How do you grip a surface that offers few charges to pair with? This site on Protein GrpE is a mostly helical stretch rich in leucine, valine and alanine, with scattered polar groups. A binder has to cover those greasy side chains without stranding the polar ones away from water.

The target: MSEHETDPDDALVPPDLPTDGAADPETELRQLREALEAKTREAEANWERYVRTVAEYDNARKRAARDRDEYIRTANEALLRELLPVLDNFERALQAARGDAGAAAVTAGVELIQRELLRVLEKSGVTPFSSLGTLFDPEHHQAIARVPASGEPEMTVVGETARGYLLHGRVLRPALVMVAMAPEPDASVGDTS

The starting binder, 63 residues with two helices: SDDDDDDDDSIKEALKKIIKLFKKPMKKIKEELKKMEKSGNGSAMKAMAQILNALKQLAMALI

Every structure and binding effect here comes from computer prediction, with nothing measured. Each candidate makes one replacement in the baseline, the best binder so far.

## Candidate 1: D6→N

Q: Does D6→N, in the binder's opening loop, help predicted binding, hurt it, or neither?

A: Neither, and the baseline stays. D6 only grazes target I72, and asparagine finds no lasting partner. This peripheral charge seems dispensable.

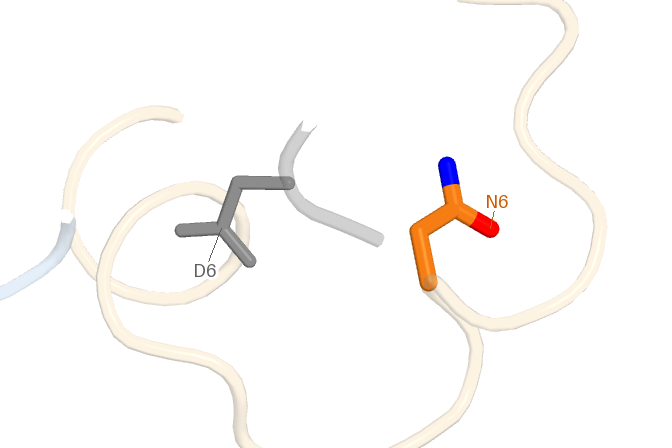
D6→N, with the old binder overlaid on the new pose and no target residue near enough to draw; close-ups show old side chains in gray, new in orange and target residues in blue. Each close-up shows one of several predicted models, with close polar atoms joined by dashes; some don't hold up in repeat predictions, and the text doesn't count them.

## Candidate 2: K30→W

Q: How does K30→W, in helix 1, stack up against the baseline?

A: Far behind in predicted binding. K30 has no stable target contact, yet with tryptophan the binder cannot be placed reliably. The contacts don't explain why.

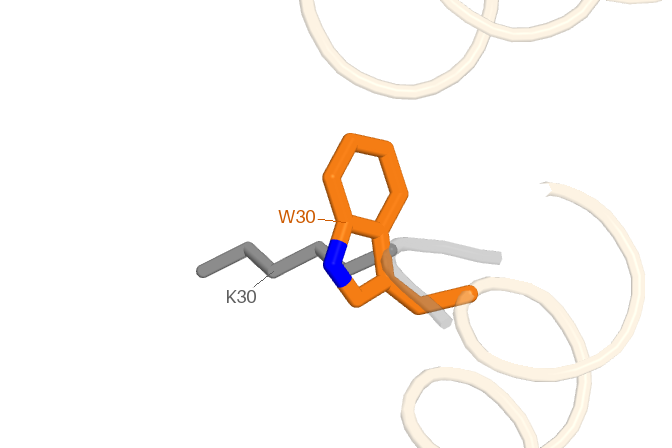
K30→W, with no target residue near enough to draw.

## Candidate 3: A47→G

Q: What is the verdict on A47→G, in helix 2: tighter, looser or the same?

A: Predicted to be about the same, so the baseline stands. Alanine rests against target A97, while glycine only brushes A93, A96 and A97. Binder S43 also loses its hydrogen bond to target D100, so neither contact looks essential.

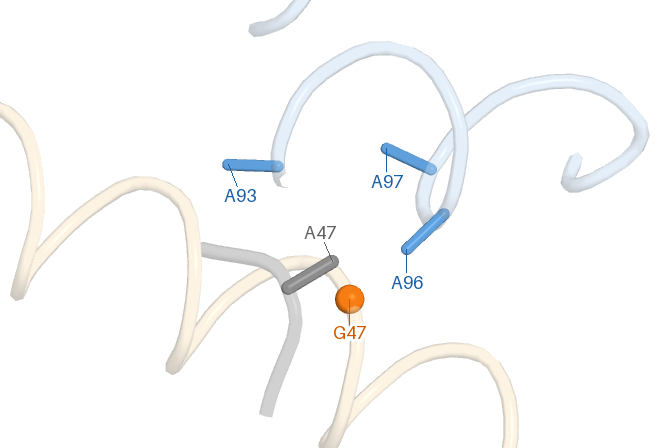
A47→G beside target A93, A96 and A97.

## Candidate 4: N41→M

Q: Does N41→M, in the loop between the helices, help or hurt?

A: It hurts predicted binding badly. N41 lightly touches target D100, and the methionine variant has no dependable pose. Asparagine can adopt backbone angles that suit tight turns, which may matter more than that contact.

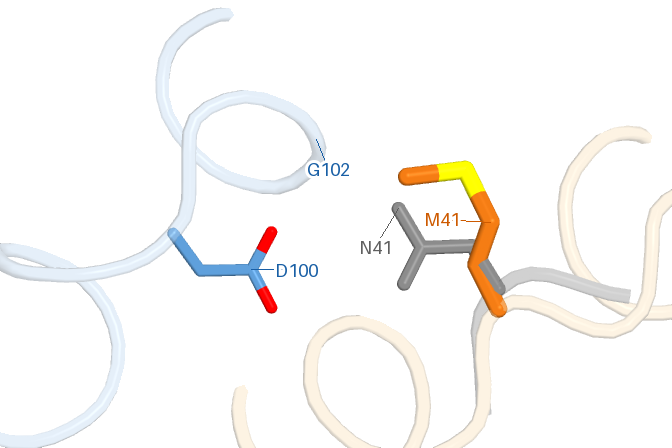
N41→M near target D100 and G102.

## Candidate 5: L62→F

Q: Where does L62→F, just past helix 2, stand against the baseline?

A: Far behind, by prediction. Leucine just reaches target L83, and phenylalanine leaves the binder's position uncertain. A rigid ring may not fit here, though such a faint contact explains little.

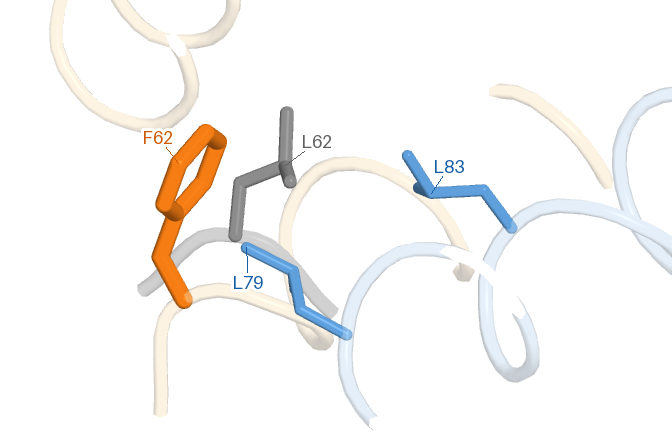
L62→F near target L79 and L83.

## Candidate 6: I11→S

Q: Is binding tighter or looser with I11→S, early in helix 1?

A: Much looser, as modelled. Isoleucine lies against target N76, and serine yields no trustworthy pose. Although that partner is polar, the position probably needs nonpolar bulk, which serine lacks.

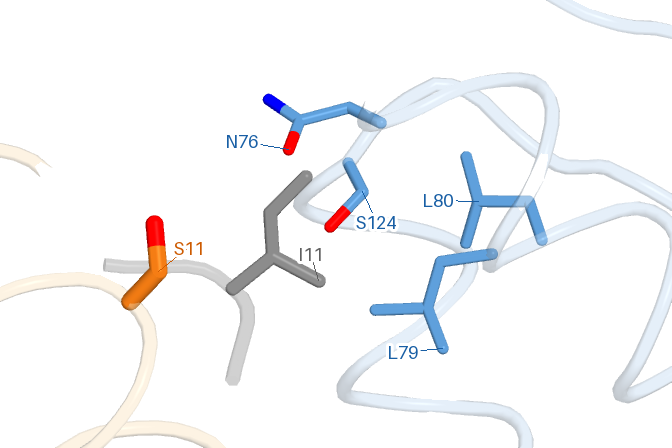
I11→S, overlaid on the earlier design's pose, with target N76, L79, L80 and S124.

## Candidate 7: I11→H

Q: Does I11→H, at the same spot, help or hurt?

A: It hurts predicted binding severely. With histidine replacing the isoleucine against target N76, the complex is again unresolved. Small and large polar side chains both fare poorly, suggesting that size alone cannot replace a hydrocarbon surface.

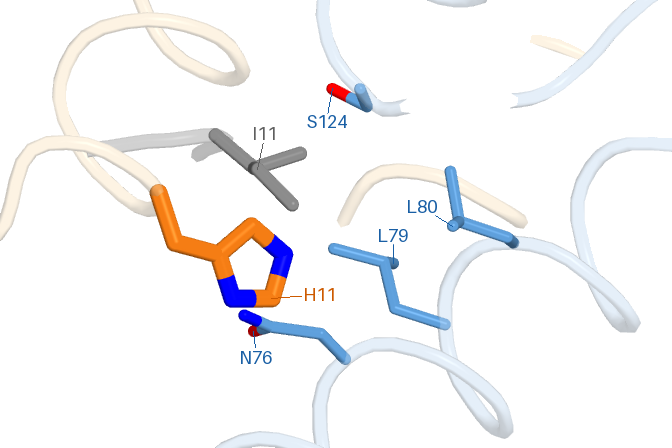
I11→H, overlaid on the earlier design's pose, with target N76, L79, L80 and S124.

## Candidate 8: L55→G

Q: How does L55→G, in helix 2, compare with the baseline?

A: Behind it in predicted binding. Leucine covers target F90, and glycine holds no contact. Binder F22 now meets F90, but binder L15 loses target V120. Removing the side chain likely costs both packing and helix stability.

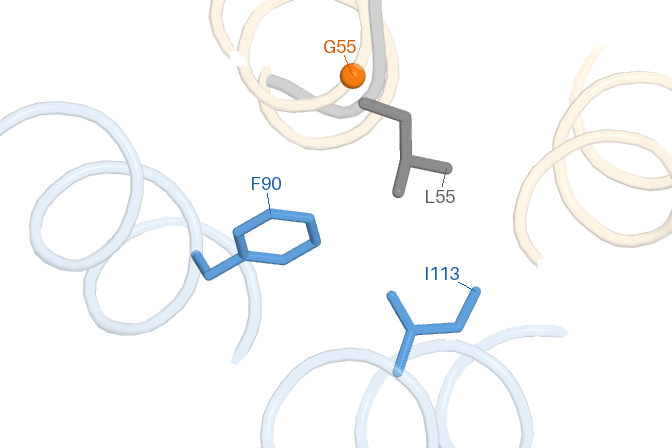
L55→G with target F90 and I113.

## Candidate 9: L15→I

Q: What is the verdict on L15→I, in helix 1?

A: Far looser predicted binding. Leucine nestles among target L79, L83 and V120, whereas isoleucine gives no convincing pose. The two are isomers, so shape is the likely issue: isoleucine branches right beside the backbone.

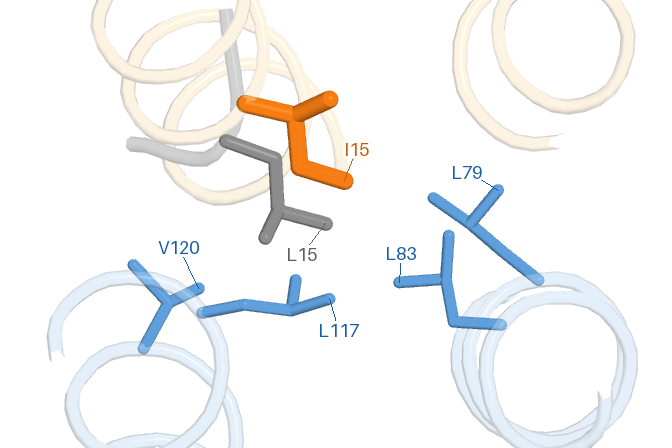
L15→I with target L79, L83, L117 and V120.

## Candidate 10: L58→I

Q: Does L58→I, late in helix 2, help or hurt?

A: It hurts greatly in the prediction. L58 bridges target V86 and L117, and the isoleucine variant has no reliable placement. Being greasy is apparently not enough for this hollow.

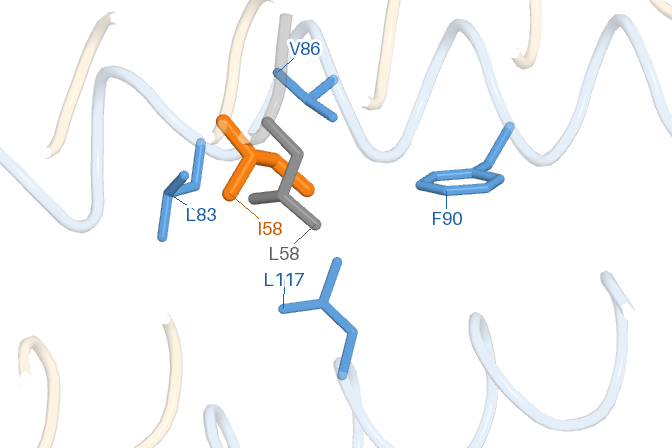
L58→I with target L83, V86, F90 and L117.

## Candidate 11: A54→S

Q: How does A54→S, midway along helix 2, stack up?

A: Behind the baseline in predicted binding. Alanine tucks against target N89 and F90, and serine leaves the pose in doubt. Its hydroxyl may be costly to bury beside the aromatic ring.

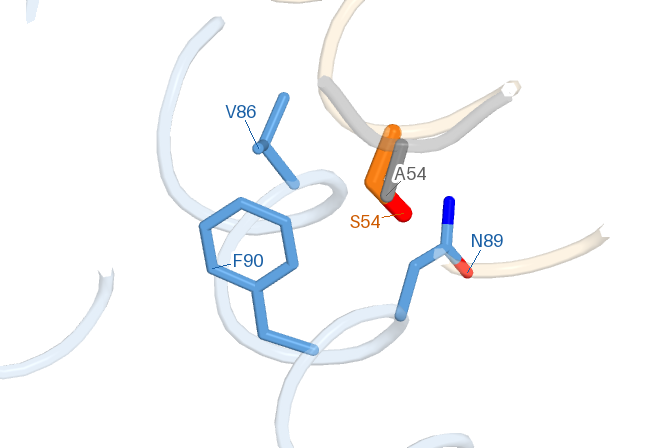
A54→S with target V86, N89 and F90.

## Candidate 12: A61→I

Q: Is binding tighter or looser with A61→I, at the end of helix 2?

A: Predicted to be tighter, and this becomes the baseline. Alanine only skims target L79 and L83, while isoleucine presses against E82 and L83, plausibly filling spare room. Elsewhere, binder K28 gains a hydrogen bond to the backbone of target A105, and binder Q57 settles against target V86.

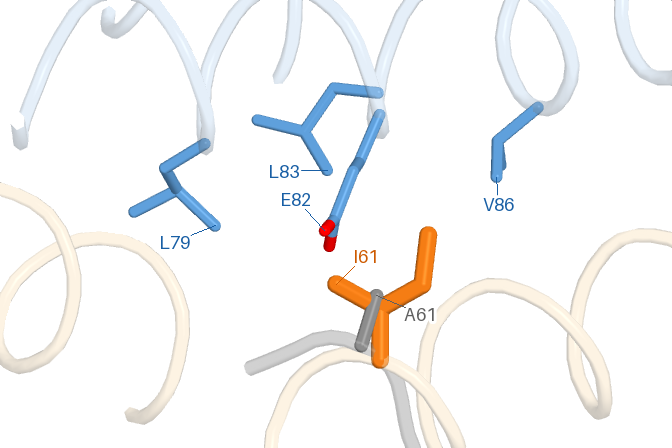
A61→I with target L79, E82, L83 and V86.

## Candidate 13: I29→M

Q: Does I29→M, in helix 1, help or hurt?

A: It hurts predicted binding, so I29 stays. Both side chains touch target V106, but binder K28 loses its hydrogen bond to target A105. Flexible methionine may brace this region less well.

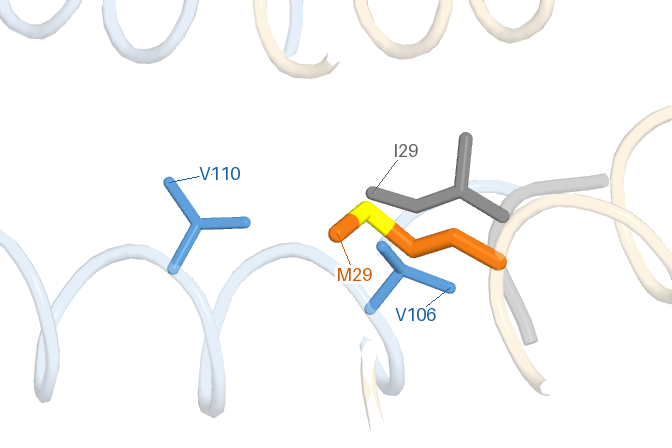
I29→M with target V106 and V110.

## Candidate 14: F22→T

Q: Where does F22→T, midway along helix 1, stand against the baseline?

A: Far ahead in predicted binding, making it the new baseline. Threonine keeps phenylalanine's contact with target I113. Binder L15 and L62 pick up contacts with target L79, while binder I61 loses target L83. The smaller side chain may let the helices seat better, though the local contact alone doesn't explain the gain.

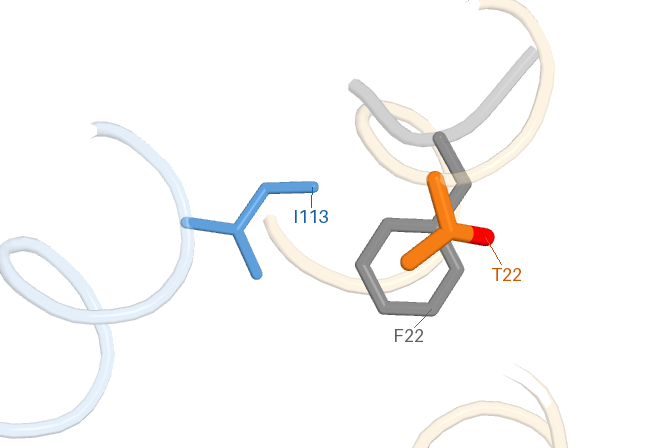
F22→T beside target I113.

## Candidate 15: L58→E

Q: What is the verdict on L58→E, in helix 2?

A: Much looser, as computed. In this baseline L58 lies against target V86, F90 and L117, and glutamate gives no credible pose. Burying a charge among those nonpolar side chains is probably expensive.

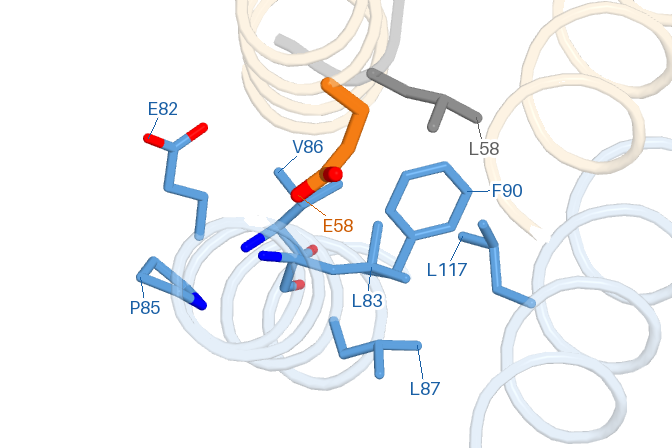
L58→E, overlaid on the earlier design's pose, with target E82, L83, P85, V86, L87, F90 and L117.

## Candidate 16: L58→N

Q: Does L58→N, at that same position, help or hurt?

A: It hurts predicted binding heavily. Asparagine is neutral and branches like leucine, yet putting it in leucine's place against target V86, F90 and L117 leaves no settled pose. Together with isoleucine and glutamate, this suggests the position needs both leucine's shape and its greasiness.

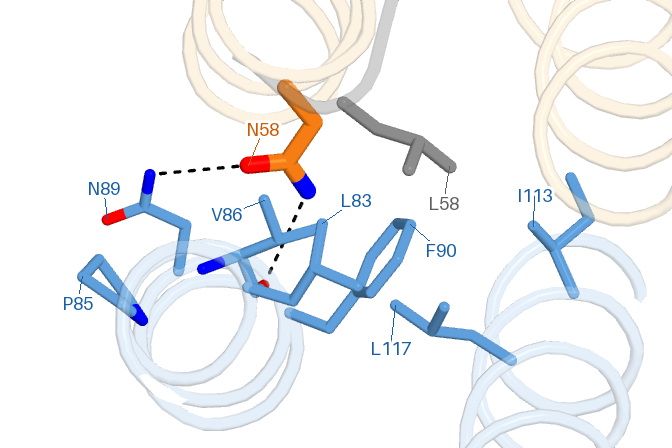
L58→N with target L83, P85, V86, N89, F90, I113 and L117.

## The resulting design

The best design carries A61→I and F22→T. It has a confidently modelled interface and far better predicted binding than the start.

Its sequence: SDDDDDDDDSIKEALKKIIKLTKKPMKKIKEELKKMEKSGNGSAMKAMAQILNALKQLAMILI

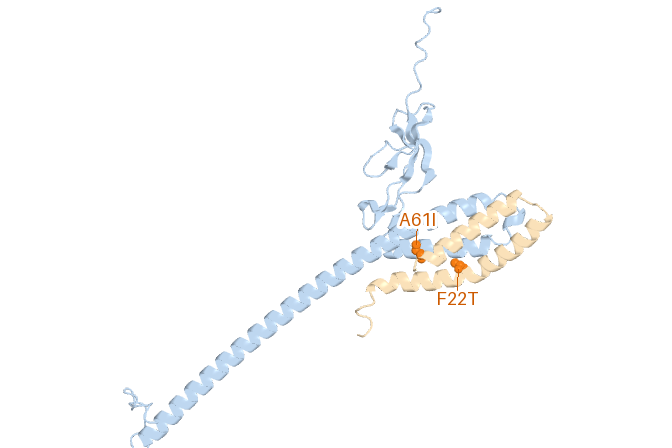
The final complex, with the target pale blue, the binder pale orange and the side chains that differ from the start as orange spheres.

## What this target wants

The predictions favor nonpolar side chains of particular shapes. On binder helix 1, that means I11 against target N76, L79 and L80, L15 against L79 and L83, and I29 against V106. On helix 2, it means small A54 and larger L55 over target F90, with L58 among V86, F90 and L117.

Size needs tuning in both directions: isoleucine is favored over alanine at binder position 61, and threonine over phenylalanine at 22. Modelled hydrogen bonds complete the interface, including binder K28 to the backbone of target A105 and binder Q57 to target N89, though neither residue was varied.

The predictions argue against polar replacements at binder positions 11, 54 and 58, isoleucine at 15 or 58, glycine at 55 and methionine at 29. They also disfavor the bulkier, greasy replacements tried at 30, 41 and 62, so a position with little target contact is not necessarily free to change.